# Mutating a minibinder against heme-binding protein 2

The target, from heme-binding protein 2: MLKTVQQALFSTGLQMPKFIPVETQAEDYEVRNYDATKWASTSVSEMDFDSALNKGFMRLFNYIQGNNDKKMKVEMTAPVTCLVQAGEGPFCKSSFTISFYVPEEHQCDPPKPTEADVFIEDRKDMTVFVRTFGGFANAEKYKEELMKLSTSLTRDGQQFEDKMYYTAGYDSPFKIINRRNEVWLIKKH

The starting binder: QKIDLSKLIPEFWQFFRDEMTDFLNEHGIDDFDDDGDEEIKKKLKPFEKLRDKYIKIILEAAKKQQ

Predicted structure:
Amino acid sequence: MLKTVQQALFSTGLQMPKFIPVETQAEDYEVRNYDATKWASTSVSEMDFDSALNKGFMRLFNYIQGNNDKKMKVEMTAPVTCLVQAGEGPFCKSSFTISFYVPEEHQCDPPKPTEADVFIEDRKDMTVFVRTFGGFANAEKYKEELMKLSTSLTRDGQQFEDKMYYTAGYDSPFKIINRRNEVWLIKKH
Amino acid sequence: QKIDLSKLIPEFWQFFRDEMTDFLNEHGIDDFDDDGDEEIKKKLKPFEKLRDKYIKIILEAAKKQQ
Repeated sequence: MLKTVQQALFSTGLQMPKFIPVETQAEDYEVRNYDATKWASTSVSEMDFDSALNKGFMRLFNYIQGNNDKKMKVEMTAPVTCLVQAGEGPFCKSSFTISFYVPEEHQCDPPKPTEADVFIEDRKDMTVFVRTFGGFANAEKYKEELMKLSTSLTRDGQQFEDKMYYTAGYDSPFKIINRRNEVWLIKKH
Repeated sequence: QKIDLSKLIPEFWQFFRDEMTDFLNEHGIDDFDDDGDEEIKKKLKPFEKLRDKYIKIILEAAKKQQ
């Protein structure tokens, strides 16, 4: 209990999904190859981004604290990702999928979520373009930084999925200075 | 004495995040680091004290419930 609580409060020593950096001449974004891995995920719709992120985080926090079929604790990881997808149809709002990376020791057989809205996602391997920025980020800030990333990719002739993006948060809300936030755009074939 | 940390931690995070976001929006601040504006760092001290208080409460509860 104490170690997991310390990890949640201080965001230090957290396991992260592995990636291979791809060499690029760009100075305002990086390119990463992520392998296929399992994530604990929950989808939230019909509310704003900040409310959805909070609700999803709470569900996933309960999962790693023992709300699973093995009643076991799972180590907290970074980042917390949120997949933002445009709704289909003329009046559909965005949907959000909040995710924790399943730590390596559980990748082969993650504990099964017992909450109906939590599932194990088989995230495919992907190449992402990443823009990193500091401070506290809300929906408006993420959209602003996403626009900057999109502009940089267009400048460089890169092709990316334009109907969805990821946000990635690395830090506890209690970290005030030197925060790390990211937006990811998925590279098209 | 028996504090449910799985509820207490998210509640503290939500409260702190909401207060910090309101403060930053009120002052038009969206980013800073340890080399940032000294006037802003001064205004952040009450939030740092609040944070440290909550961290103490949470850690003490976690130690007692090991």

Nothing here was measured in a binding experiment; all structures and outcomes are computed predictions.

## Ser6Leu and Arg17Gln

With leucine in place of Ser6 and glutamine in place of Arg17, both in its first helix, the binder is predicted to bind about as well as before. Neither version settles convincingly on the target, so there are no contacts to compare. The starting design remains the baseline.

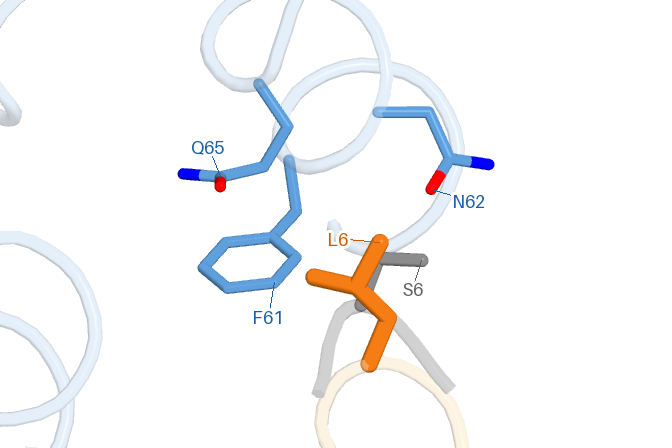
Leucine (orange) in place of binder Ser6 (gray), with target Phe61, Asn62 and Gln65 in blue. Dashes in these pictures mark polar contacts in a single prediction; some don't hold up in repeat predictions, and the text doesn't count them.

## Phe16Tyr, Asn25Leu, Phe32Tyr and Ile58Trp

Tyrosine in place of both Phe16 and Phe32, leucine in place of Asn25 and tryptophan in place of Ile58 are together predicted to weaken binding. The mutations span both binder helices and the connecting loop, and without a reliable placement none can be singled out.

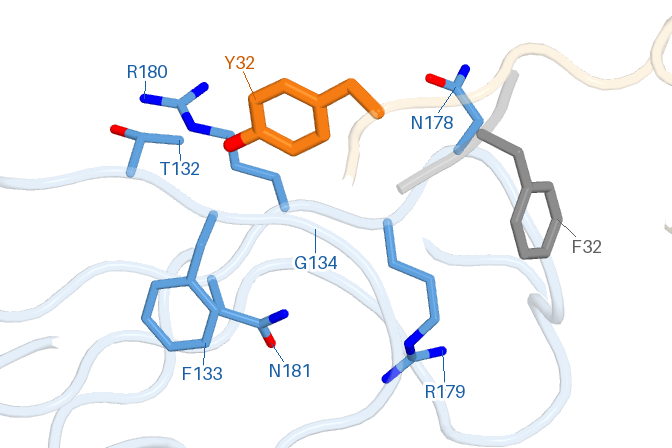
Tyrosine in place of binder Phe32, with the old binder overlaid on the new pose and target Gly134 and Asn178 shown.

## Leu5Asp

Aspartate in place of Leu5 makes the design less likely to bind, by the model. Trading a hydrophobic side chain for a short, charged one may destabilize the first helix, though no dependable contacts confirm this.

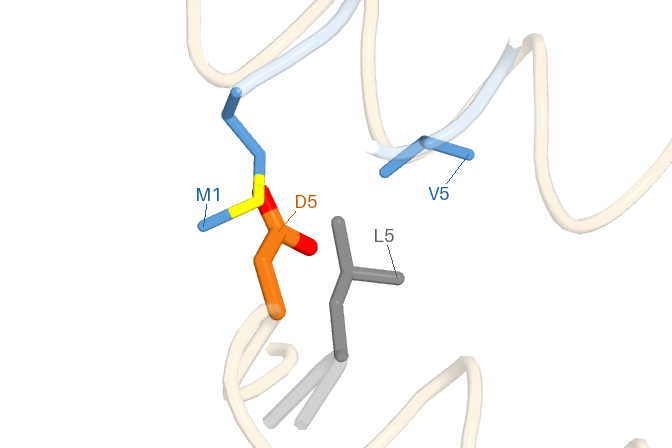
Aspartate in place of binder Leu5, with target Met1 and Val5.

## Leu44Phe

Phenylalanine in place of Leu44 leaves predicted binding essentially unchanged. Even with this larger hydrophobic group on its second helix, the binder finds no definite position, and the mutation is dropped.

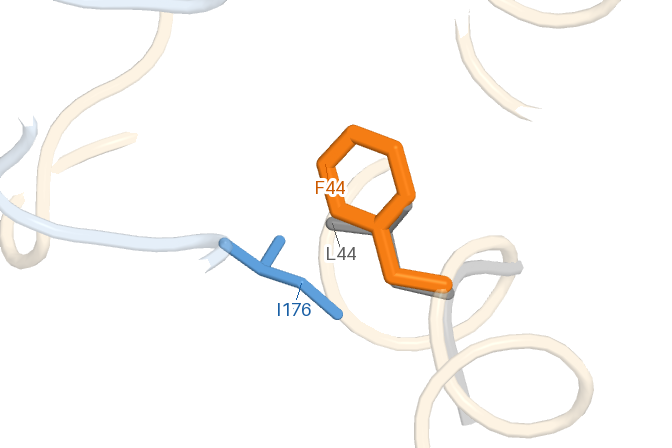
Phenylalanine in place of binder Leu44, with target Ile176.

## Leu5Met, Phe16Tyr, Arg17Lys and Leu44Gln

This mutant has methionine in place of Leu5, tyrosine in place of Phe16, lysine in place of Arg17 and glutamine in place of Leu44. It is expected to be a weaker binder. Added polarity at binder positions 16 and 44 could disturb packing, but the complex is too uncertain to tell.

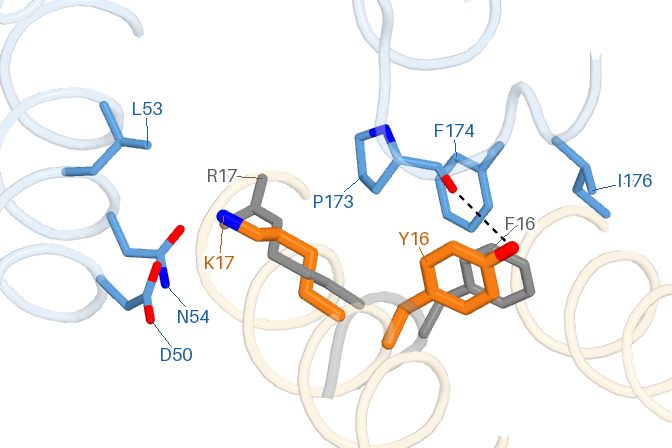
Tyrosine and lysine in place of binder Phe16 and Arg17, with target Asp50, Pro173 and Phe174.

## Ile9Val, Asp34Ser, Leu59Phe and Lys63Ser

With valine in place of Ile9, phenylalanine in place of Leu59 and serine in place of both Asp34 and Lys63, the design is predicted to bind worse. Two hydrophobic side chains change size and two charges disappear, but no trustworthy contacts show which matters.

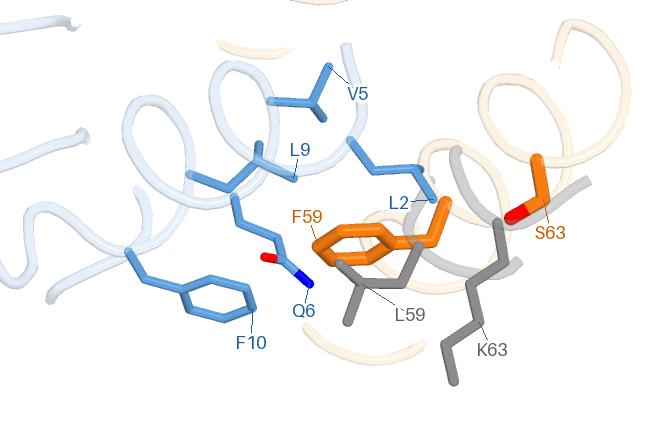
Phenylalanine and serine in place of binder Leu59 and Lys63, with target Leu2, Val5 and Leu9.

## Leu44Ile and Ile58Ala

Isoleucine in place of Leu44 and alanine in place of Ile58 leave the design about as likely to bind, by the model. Contacts can now be read along the second helix: Ala58 rests against target Leu9, and Ile44 grazes target Ile176. These small nonpolar contacts bring no clear advantage, so the baseline stays.

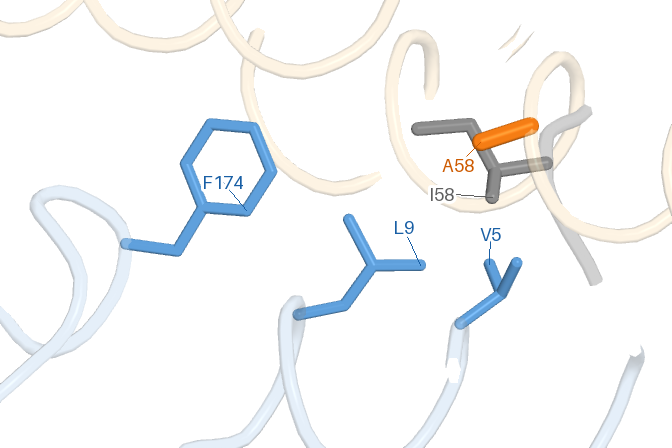
Alanine in place of binder Ile58, with target Val5, Leu9 and Phe174.

## Met20Leu and Arg51Val

Putting leucine in place of Met20 and valine in place of Arg51 is predicted to weaken binding. Each helix exchanges a long, flexible side chain for a shorter, branched one. The binder's position is unresolved, as is the cause.

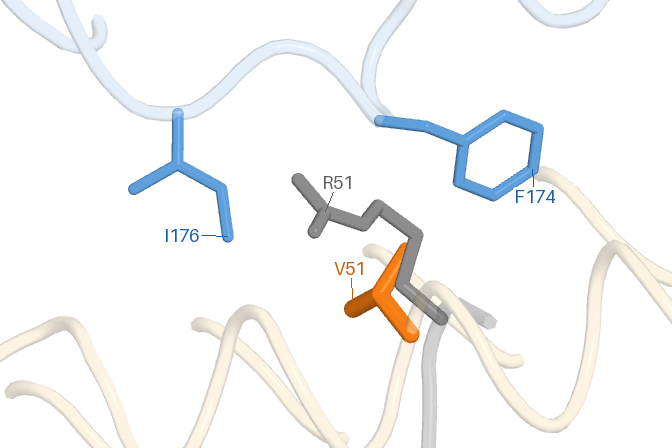
Valine in place of binder Arg51, with target Phe174 and Ile176.

## Asp31Thr

Threonine in place of Asp31 has little effect on predicted binding. The binder's loop loses a negative charge and the threonine lies against target Gly134, but that is apparently not enough, and the mutation is not kept.

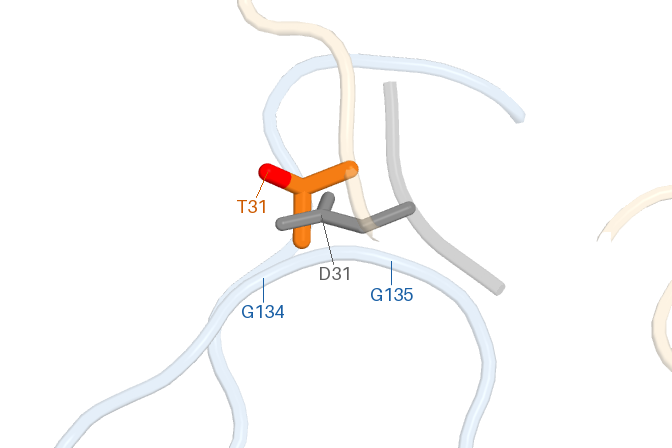
Threonine in place of binder Asp31, with target Gly134 and Gly135.

## Leu5Trp, Arg17Leu, Asp33Trp and Arg51Trp

A mutant with tryptophan in place of Leu5, Asp33 and Arg51, plus leucine in place of Arg17, is predicted to bind worse. Large rings can bury much surface where they fit, but here the extra hydrophobic bulk yields no well-defined complex.

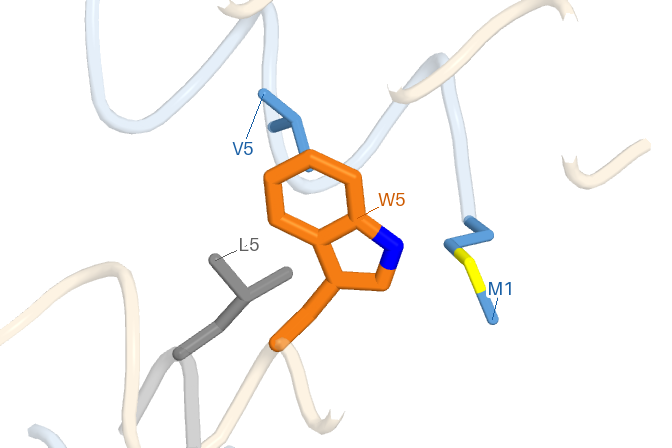
Tryptophan in place of binder Leu5, with target Met1 and Val5.

## Thr21Met and Lys63Arg

With methionine in place of Thr21 and arginine in place of Lys63, the modelled interface improves, and this mutant becomes the baseline. Unlike the starting design, it has a defined position on the target. Met21, on the first helix, lies against target Phe136 and Asn138, while Arg63, on the second, makes no consistent contact.

Methionine suits a helix better than threonine, and its flexible, sulfur-containing side chain packs well against aromatic rings. That makes it the likelier contributor, although neither mutation is tested alone.

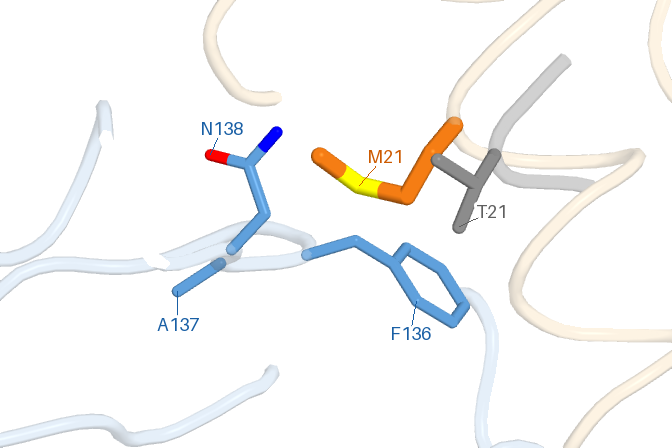
Methionine in place of binder Thr21, with target Phe136, Ala137 and Asn138.

## Ser6Lys, Trp13Ala, Leu59His and Ala62Ser

Lysine in place of Ser6, alanine in place of Trp13, histidine in place of Leu59 and serine in place of Ala62 make the design less likely to bind, by the model. Its placement becomes uncertain again.

In the baseline, binder Trp13 touches target Ala8, Leu9, Phe57 and the loop from Ser172 to Phe174, a largely hydrophobic surface that alanine cannot span. Binder Leu59 and Ala62 meet target Leu9 and Val5, respectively, and binder Ser6 hydrogen-bonds to target Asn62. Losing the ring is a plausible cause, but the other mutations may share the blame.

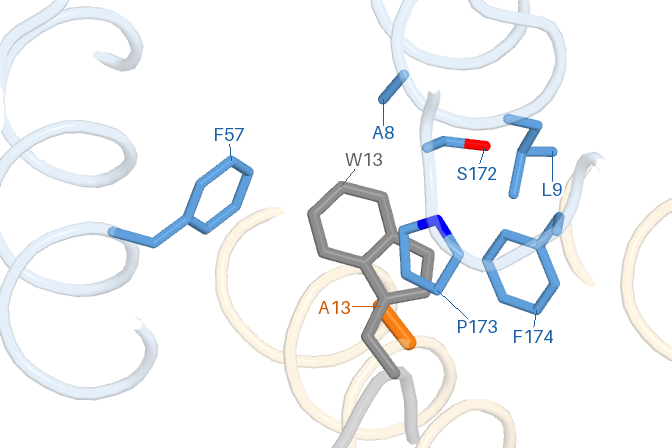
Alanine in place of binder Trp13, with target Leu9, Phe57, Pro173 and Phe174.

## Arg51Val

On its own, valine in place of Arg51 is predicted to weaken binding. The baseline's arginine reaches from the second helix to lie along target Phe174 and hydrogen-bond to its backbone. Valine has neither that reach nor a side-chain donor, and it is less suited to a helix, which may explain why the binder no longer docks reliably.

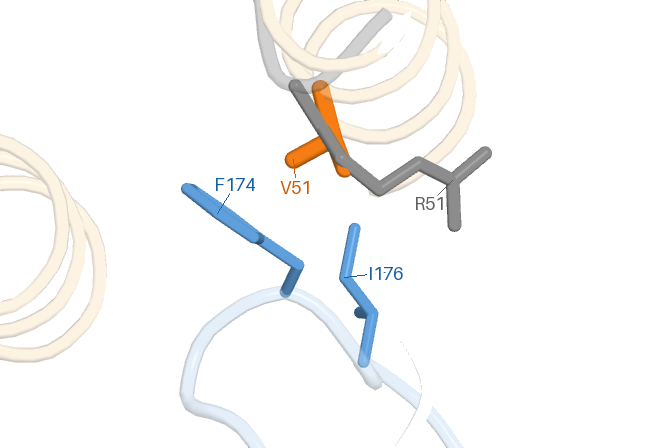
Valine in place of binder Arg51, with target Phe174 and Ile176.

## Phe32Leu

The mutant with leucine in place of Phe32 is expected to be a stronger binder and takes over as the baseline. In the binder's loop, phenylalanine leans on target Ile176 and Ile177, whereas leucine forms a hydrogen bond between its own backbone and that of target Asn178. The smaller side chain may let the two loops align more closely.

Elsewhere, binder Ala62 gains contact with target Leu2. Binder Ser6 stops packing against target Asn62, and binder Arg51 loses its hydrogen bond to target Phe174, so even distant contacts shift.

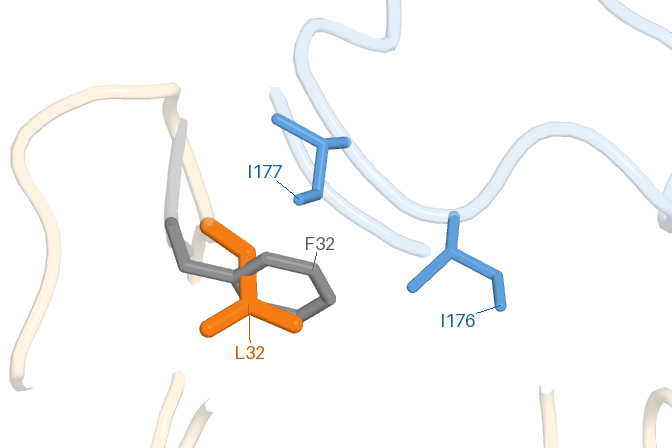
Leucine in place of binder Phe32, with target Ile176 and Ile177.

## Arg51Val and Ala62Met

With valine in place of Arg51 and methionine in place of Ala62, the design is predicted to bind far worse, and no clear binding arrangement survives. In the baseline, Arg51 still rests on target Phe174, while Ala62 fits against target Leu2 and Val5. Valine has already proved unfavorable alone. Methionine may add crowding against the target's helix, though its effect is not isolated.

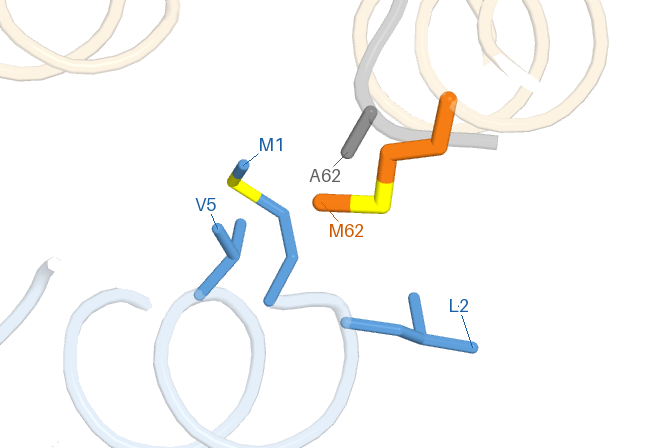
Methionine in place of binder Ala62, with target Met1, Leu2 and Val5.

## Trp13Phe

Phenylalanine in place of Trp13 is predicted to strengthen binding and joins the baseline. The smaller ring keeps the same target partners: Ala8, Leu9, Phe57, Pro173 and Phe174. Nearby, binder Ser6, Pro10 and Gln14 gain packing against target Asn62, Phe57 and Asn54, respectively. Phenylalanine probably covers the hydrophobic patch while allowing the first helix to sit more snugly.

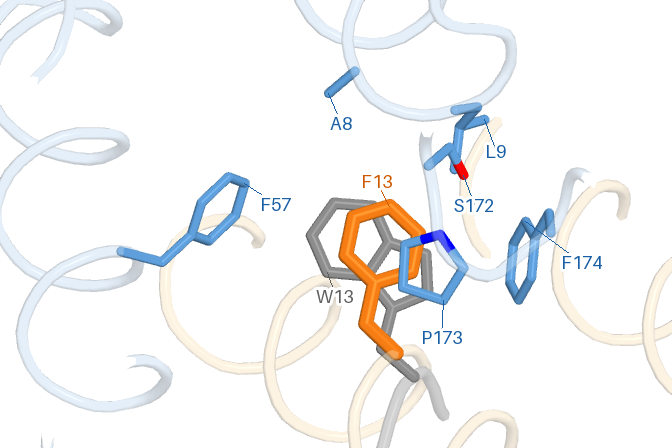
Phenylalanine in place of binder Trp13, with target Ala8, Leu9, Phe57, Pro173 and Phe174.

## Ser6Ala, Phe12Tyr, Arg17Lys and Asp31Glu

This mutant combines alanine in place of Ser6, tyrosine in place of Phe12, lysine in place of Arg17 and glutamate in place of Asp31. The modelled interface improves, and all four are kept.

Binder Ala6 gives up serine's hydrogen bond to target Asn62 and nestles against target Met58 and Phe61, which suit a methyl group. Where Arg17 only brushes target Phe136 and Pro173, Lys17 forms a salt bridge with target Asp50, lies along Phe136 and hydrogen-bonds to the Ala137 backbone. In the binder's loop, Glu31 bonds to the backbone of target Gly134, whereas aspartate uses Gly135. Tyr12, like its predecessor, just skims target Phe174.

Neighboring contacts also rearrange: target Phe57, for example, gains binder Ile9 and loses binder Phe13. The lysine's contacts look useful, but it also appears in an earlier combination predicted to bind worse, and no single mutation can take the credit.

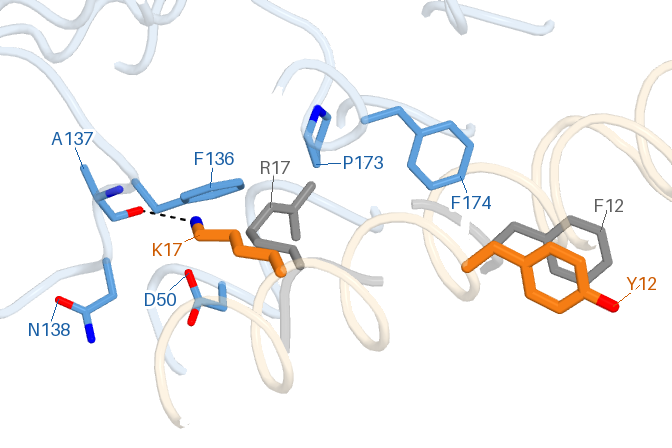
Lysine and tyrosine in place of binder Arg17 and Phe12, with target Asp50, Phe136, Ala137 and Phe174.

## What this target wants from a binder

The best design overall: QKIDLAKLIPEYFQFFKDEMMDFLNEHGIDELDDDGDEEIKKKLKPFEKLRDKYIKIILEAARKQQ

It carries Ala6, Tyr12, Phe13, Lys17, Met21, Glu31, Leu32 and Arg63. It is predicted to bind far better than the starting design, with a confidently modelled interface.

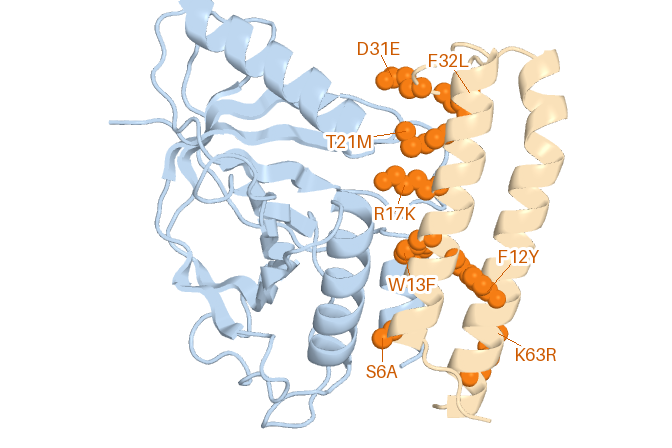
The whole final complex, with the target pale blue, the binder pale orange and side chains that differ from the start as orange spheres.

The predictions favor a first helix with a hydrophobic face of well-matched sizes. Binder Phe13 covers target Leu9, Pro173 and Phe174, and does better than tryptophan. Binder Ala6, Ile9 and Pro10 meet the target helix around Phe57 and Phe61, while binder Met20, Met21 and Leu24 gather around target Phe136. Between these groups, lysine at binder position 17 complements target Asp50.

In the binder's loop, leucine is preferred to phenylalanine at position 32, amid hydrogen bonds to target Gly134 and Asn178. On the second helix, the predictions favor keeping the long Arg51 against target Phe174, nonpolar residues at 58 and 59 against target Leu9, and a small Ala62 beside target Leu2 and Val5.

The clearest substitutions to avoid are valine at binder position 51 and aspartate at 5. Removing the ring at 13 and adding bulk at 62 also look unfavorable, although that evidence comes only from combined mutations.